# Side-chain swaps in a minibinder against a HutD family protein

The target, a HutD family protein from Microbacterium: MTGDEPDAWKLSVARLTAPAPFSLFPGVHRTLVPWGGDIRLEIDGRTHDVRHGDAVRFSGQAQTHLVALDRPCHAVNLLASGSEPTLVTVAAGARFDDAAIALVTEASDVAARFDVIRLDPREPLPSIGVVVRFDGD

The starting 72-residue minibinder: MKKQRIILRELKDKKGKQYVLIIYYEDDIHIIQFPKDVKAILEFDEKGRVIKVRLINKKGKEAVFPIKYGKV

A model of the two together, with the target as the first chain:
Amino acid sequence: MTGDEPDAWKLSVARLTAPAPFSLFPGVHRTLVPWGGDIRLEIDGRTHDVRHGDAVRFSGQAQTHLVALDRPCHAVNLLASGSEPTLVTVAAGARFDDAAIALVTEASDVAARFDVIRLDPREPLPSIGVVVRFDGD
Amino acid sequence: MKKQRIILRELKDKKGKQYVLIIYYEDDIHIIQFPKDVKAILEFDEKGRVIKVRLINKKGKEAVFPIKYGKV
């Protein structure tokens, strides 16, 4: 990977129910947000405790294991070809100057739990969510 | 028999026109955003599920996103 790859990213949501190794994704940057519980990861031999709604960033090539979780929960995963974008948990009502992609984590009048929505510029986030963000946003 | 749903949407942001590919299968949700001028190639398994998205820009450079179901 030379840094000239398409400017693209992949967002996913998966259940976390038991300790397990993570998939390898060579050549991408990875951001993970646990939702609904706290988790403990081992990333290339180093322990990381990650709270619900907080992000951890690591190489997709890193040897990663979920080693502990306090309850069944979800992982919001972002794979990116570059160091951007990242994930940030954002409260309901937040507005963004540009169009944004958000995973809402609570149902509202406009979206079900874990729906991915597009926000037009200045459109308020309808419920707490995990938002794809770029540096300088 | 389980069915996969695949949705393609467009949006415009400060980087220009984008495609947003949304894949639903059981409890899994996978979303890929890429510029409209990027060629996207979807590879499927024998169940008809997308297992890889290959993105190739005008320079011929490639980003590859494997899709794993029920895994992290």

In the starting complex, binder strand 3 pairs with the target strand around W9, L11 and V13. Binder strand 1 lies against target I101 and R118, strands 5 and 6 meet the target's D4–A8 loop, and the binder's tail reaches target F22, S23 and F25. All structures and outcomes here are computed predictions, untested by experiment.

## 1. D28M, Q33M, A63F

For D28M, Q33M and A63F, computed binding is tighter. In binder strand 3, M28 packs against target A14, while M33 keeps glutamine's backbone pairing with target W9. In strand 6, F63 reaches target V28 and S81, where alanine met P6. Added nonpolar contact may help, though no swap is isolated. This becomes the running best.

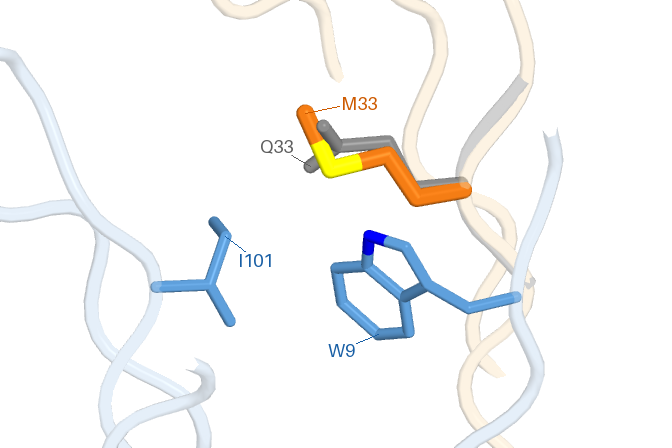
Q33M beside target W9 and I101, with the old side chain gray, the new one orange and target residues blue. The close-ups each come from a single predicted structure, whose polar contacts are dashed; a bond that most other predictions lack is treated as absent in the text.

## 2. D27Y, M28I, I32F

The D27Y, M28I, I32F variant is predicted to bind far less tightly than the running best. Binder D27 had a salt bridge to target R15, M28 touched A14, and I32 lay against K10. No reliable complex emerges, so the cause is unclear, and we discard the swaps.

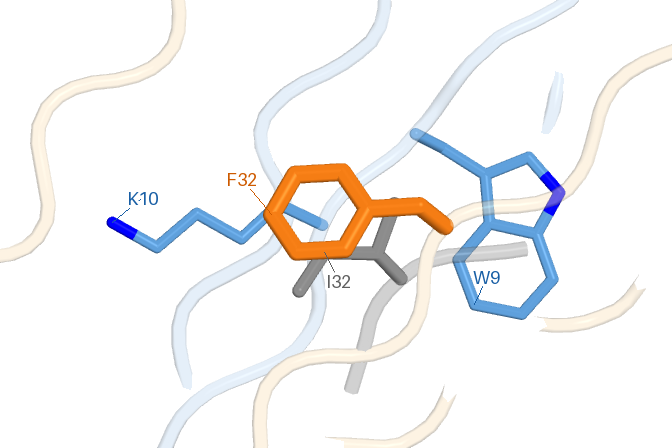
I32F with target W9 and K10.

## 3. V38I, K61N, E62D

With V38I, K61N and E62D, the modelled grip loosens. Binder I38 still meets target P6, D62 stays peripheral, and N61 adds a hydrogen bond to the backbone of target D4. Losing lysine's charge beside that aspartate may cost something, as may binder I22 leaving target V116. The running best stands.

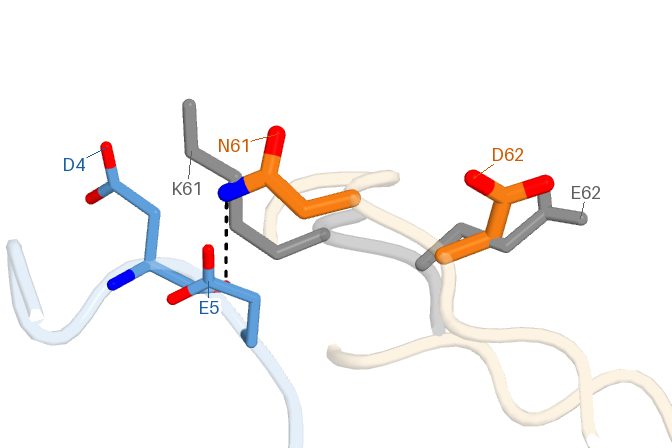
K61N and E62D near target D4 and E5.

## 4. E10P, I31L, F65Y

After E10P, I31L and F65Y, predicted affinity is lower. Binder L31 preserves isoleucine's contacts, but proline at 10 suits a strand poorly. F65 covered target A8, W9, K10 and L79, whereas Y65 keeps only K10, suggesting that its hydroxyl fits badly. None is kept.

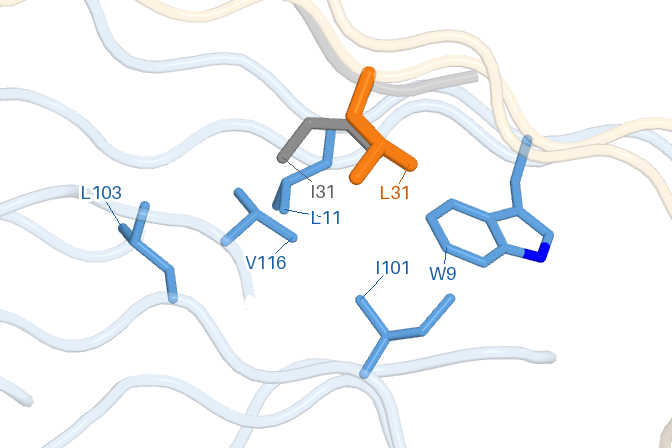
I31L among target W9, L11, I101, L103 and V116.

## 5. D27E, I29V, L55W

D27E, I29V and L55W bring a predicted loss of affinity. The longer E27 gives up the salt bridge to target R15, and the shorter V29 no longer reaches target F114. Binder H30 also loses its hydrogen bond to target K10. W55 adds contact with target A8, apparently too little to compensate, and the set is dropped.

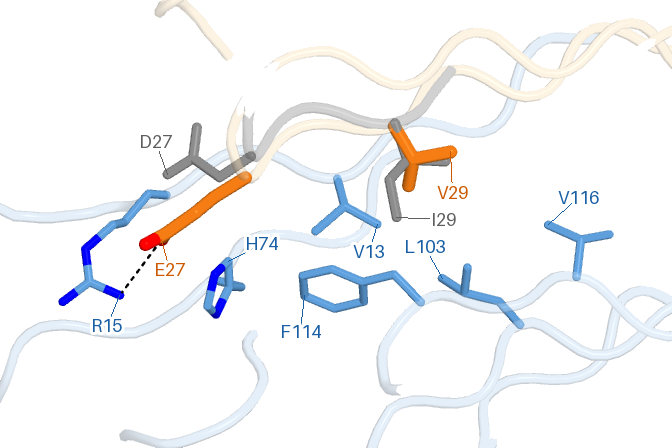
I29V and D27E near target V13, R15, H74 and F114.

## 6. K15M, N57P, K59R

Placed in the running best, K15M, N57P and K59R shift predicted binding unfavorably. Neutral M15 cannot keep lysine's salt bridge to target D7. P57 packs against target P6 but lacks asparagine's hydrogen bond to the D4 backbone, while R59 remains marginal. The lost polar pairings plausibly explain the decline, and nothing carries forward.

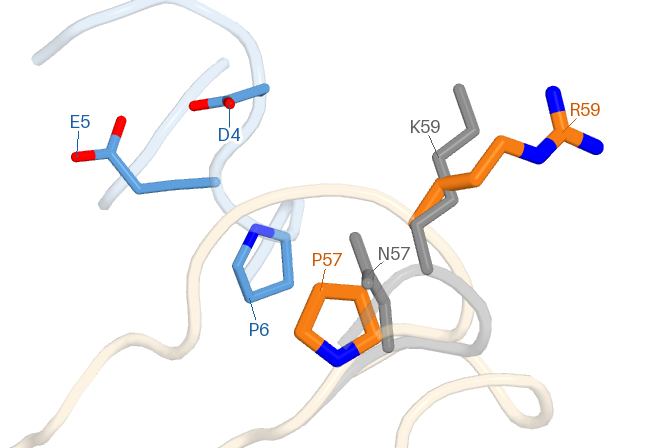
N57P and K59R beside target D4, E5 and P6.

## 7. M33E, K68F

Computed binding is weaker for M33E with K68F. Locally both look useful: E33 adds a hydrogen bond to target W9, and F68 touches target S23 as well as F25. However, binder V20 and I22 leave target I101 and V116, and I29 loses its backbone pairing with target V13. These losses may outweigh the gains, and the running best stays.

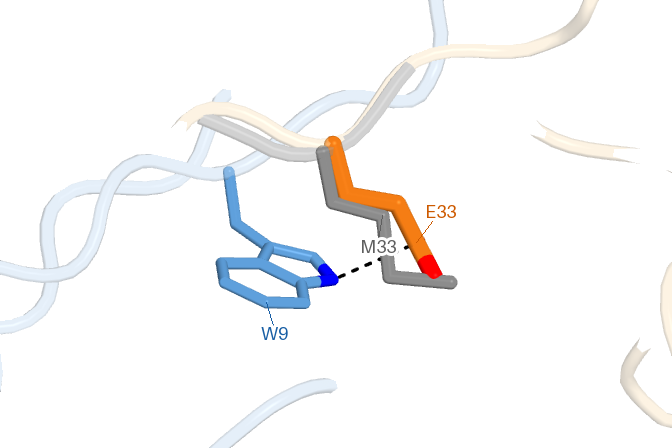
M33E against target W9.

## 8. D13N, D27Q

The D13N, D27Q variant is predicted to bind far more tightly than the running best. Both swaps neutralize acids in binder loops. N13 only grazes target D98 and A99, but neighboring K14 gains a backbone hydrogen bond to D98, perhaps because repulsion is relieved. Q27 loses the salt bridge to target R15, so the contacts explain the gain only partly. Both swaps carry forward.

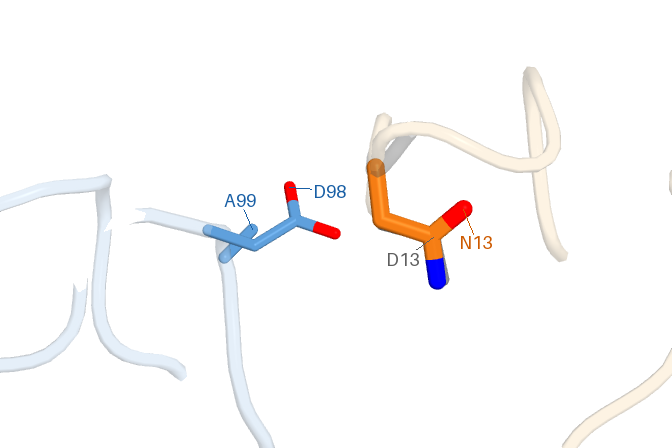
D13N near target D98 and A99.

## 9. H30T, F65I

With H30T and F65I, the modelled grip loosens sharply. T30 touches target K10 but loses histidine's hydrogen bond to it, along with the S12 contact. I65, like tyrosine earlier, retains only K10 of phenylalanine's partners, suggesting that this surface prefers a plain aromatic ring. We keep neither.

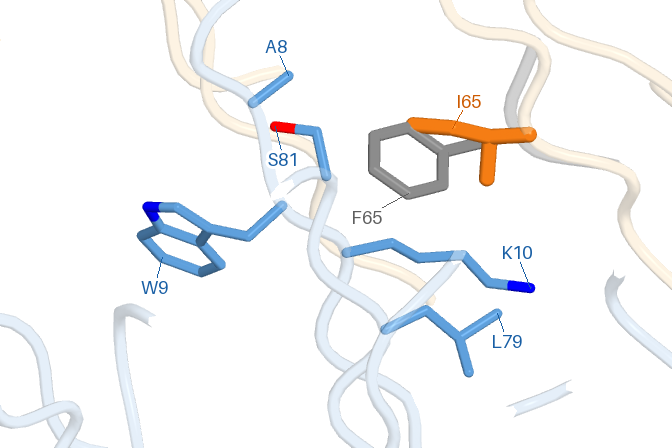
F65I with target A8, W9, K10, L79 and S81.

## 10. Y24T, L55P, F63Y

After Y24T, L55P and F63Y, predicted affinity is much lower. Binder Y24 had no stable target contact, while L55 and F63 both rested on target P6. The variant has no trustworthy placement to inspect, though proline could disrupt binder strand 5. The running best is unchanged.

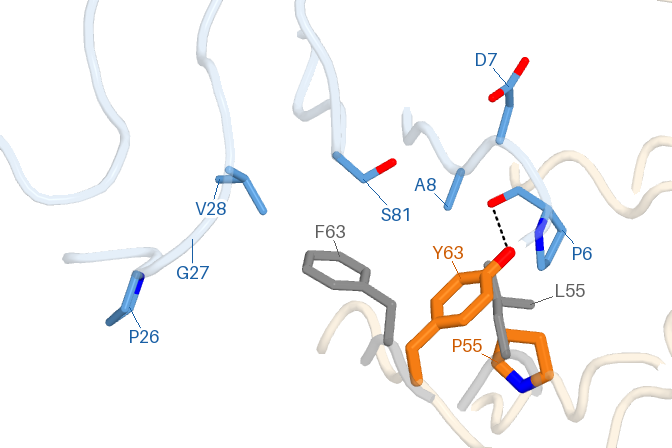
F63Y and L55P near target P6, G27, V28 and S81.

## 11. I32V, V38L, V72A

I32V, V38L and V72A give a large predicted loss of affinity. Each keeps its partners: target K10 for V32, P6 for L38, and F22 and S23 for A72. Binder L55 slips off target P6, but the contacts hardly account for so large a drop. These swaps are set aside.

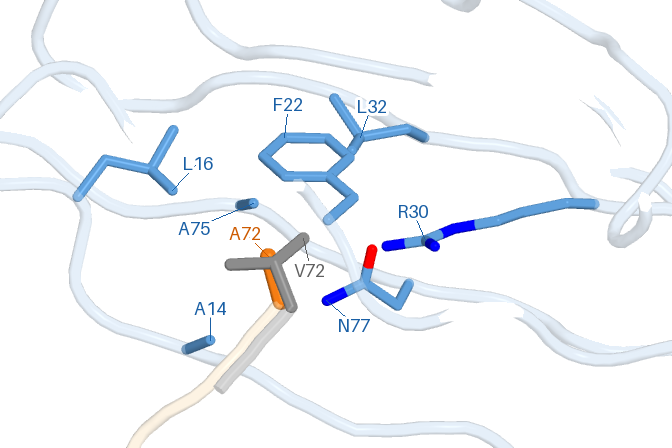
V72A among target L16, F22, R30 and A75.

## 12. K14R, I32G

Introducing K14R and I32G shifts predicted binding very unfavorably. Binder K14 had engaged target D98, and I32 had packed against K10. No dependable complex remains for comparison. Arginine preserves the charge, whereas glycine removes a side chain and may destabilize the pairing strand, making it the likelier suspect. Neither is retained.

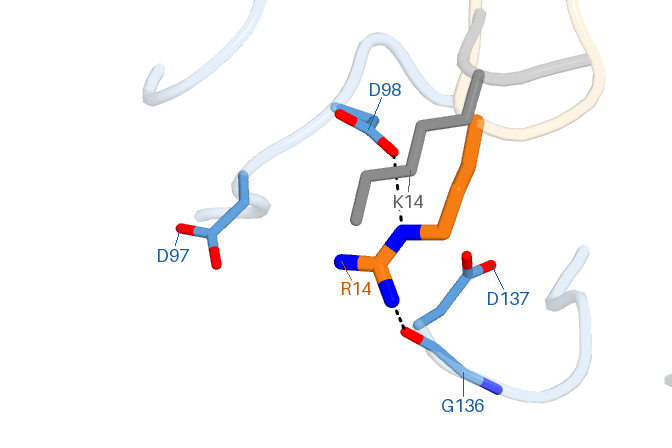
K14R near target D97, D98, G136 and D137.

## 13. F34W, L55I, F63Y

For F34W, L55I and F63Y, computed binding is much weaker. W34 and I55 both gain packing on target A8, while Y63 picks up target E5 but loses G27 and V28. Binder V38 and K61 leave target P6 and D4, and E10 loses its backbone hydrogen bond to R118. The added bulk may unseat the binder, and the running best holds.

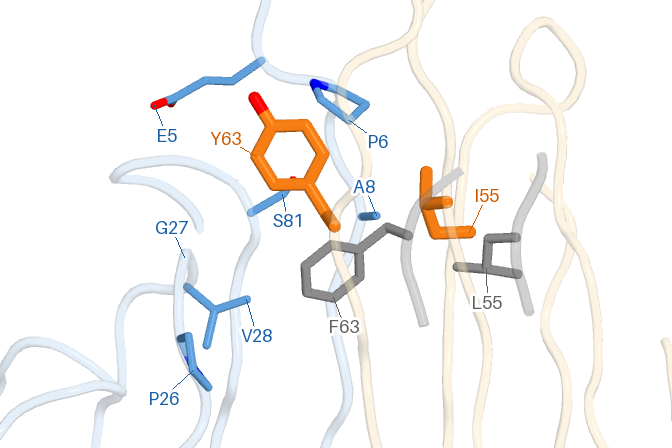
F63Y and L55I around target E5, P6, A8, V28 and S81.

## 14. I29L, N57Q, V72A

The I29L, N57Q, V72A variant is predicted to bind less tightly than the running best. L29 reaches target V116, where isoleucine now only skims the surface. Q57 keeps the hydrogen bond to target D4 and adds P6 packing, and A72 again holds valine's contacts. These contacts do not explain the decline, and the swaps are dropped.

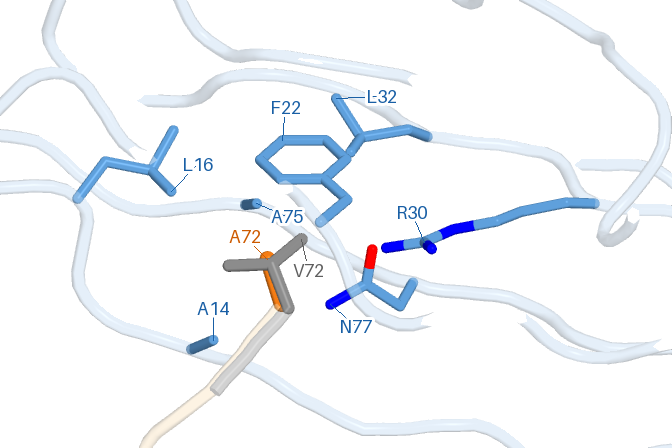
V72A near target L16, F22, L32 and A75.

## 15. I22L, I32F, F63Y

With I22L, I32F and F63Y, the modelled grip loosens greatly. Binder I22 had no lasting target contact, I32 met K10, and F63 spanned P6, G27, V28 and S81. No credible arrangement is found. I32F and F63Y both appeared in earlier large losses, but never alone. The running best remains.

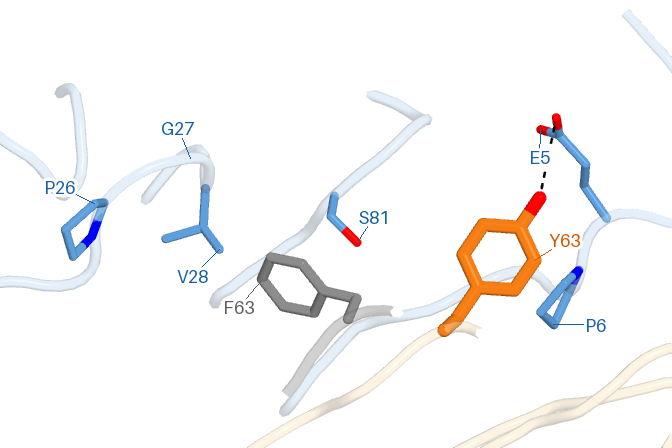
F63Y near target P6, G27, V28 and S81.

## 16. M28D, M33Q, F63K

After M28D, M33Q and F63K, predicted affinity is higher. Positions 28 and 33 regain their starting residues, with Q33 still paired to target W9. K63 gives up G27 and V28 but keeps P6 packing, forms a salt bridge with target E5 and hydrogen-bonds to S81. Binder Q27 also gains a hydrogen bond to target R15. Lysine's long, charged chain seems well suited here, although its effect is not isolated. All three swaps are kept.

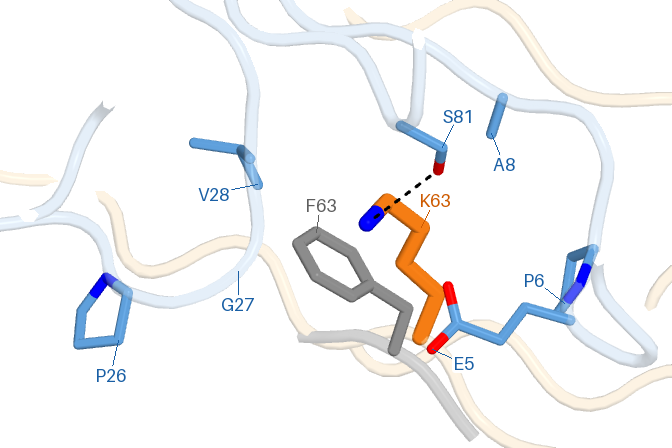
F63K among target E5, P6, V28 and S81.

## The resulting design

The best design overall comes from step 16: MKKQRIILRELKNKKGKQYVLIIYYEQDIHIIQFPKDVKAILEFDEKGRVIKVRLINKKGKEKVFPIKYGKV

It differs from the start by D13N, D27Q and A63K, and is predicted to bind far more tightly, with a confidently modelled interface.

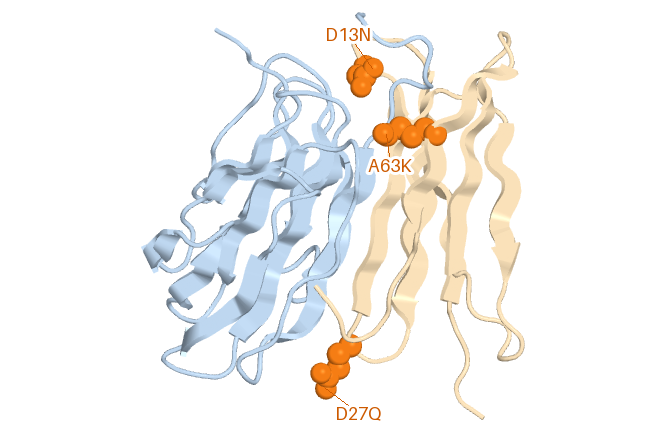
The final complex, with the target pale blue, the binder pale orange and side chains that differ from the start as orange spheres.

## What this target wants

The predictions favor a strand that pairs binder I29, I31 and Q33 with target V13, L11 and W9. Around it, they favor binder H30 as a hydrogen-bond partner for target K10, isoleucine at 32 against the same lysine, and phenylalanine at 65 across A8–K10 and L79. Nonpolar binder L11 and V20 cover target I101, and V72 anchors the tail near F22 and S23.

Along the target's acidic D4–D7 stretch, the preferred design offers lysines at 15, 61 and 63 and a hydrogen-bond donor at 57, with V38 and L55 resting on target P6. Neutral amides at binder 13 and 27 are favored as a pair.

The predictions argue against replacing binder I32 or F65, against tyrosine at 63, alanine at 72 and prolines in the strands, and against adding bulk at the expense of existing contacts. Since every swap came with others, these preferences remain inferences.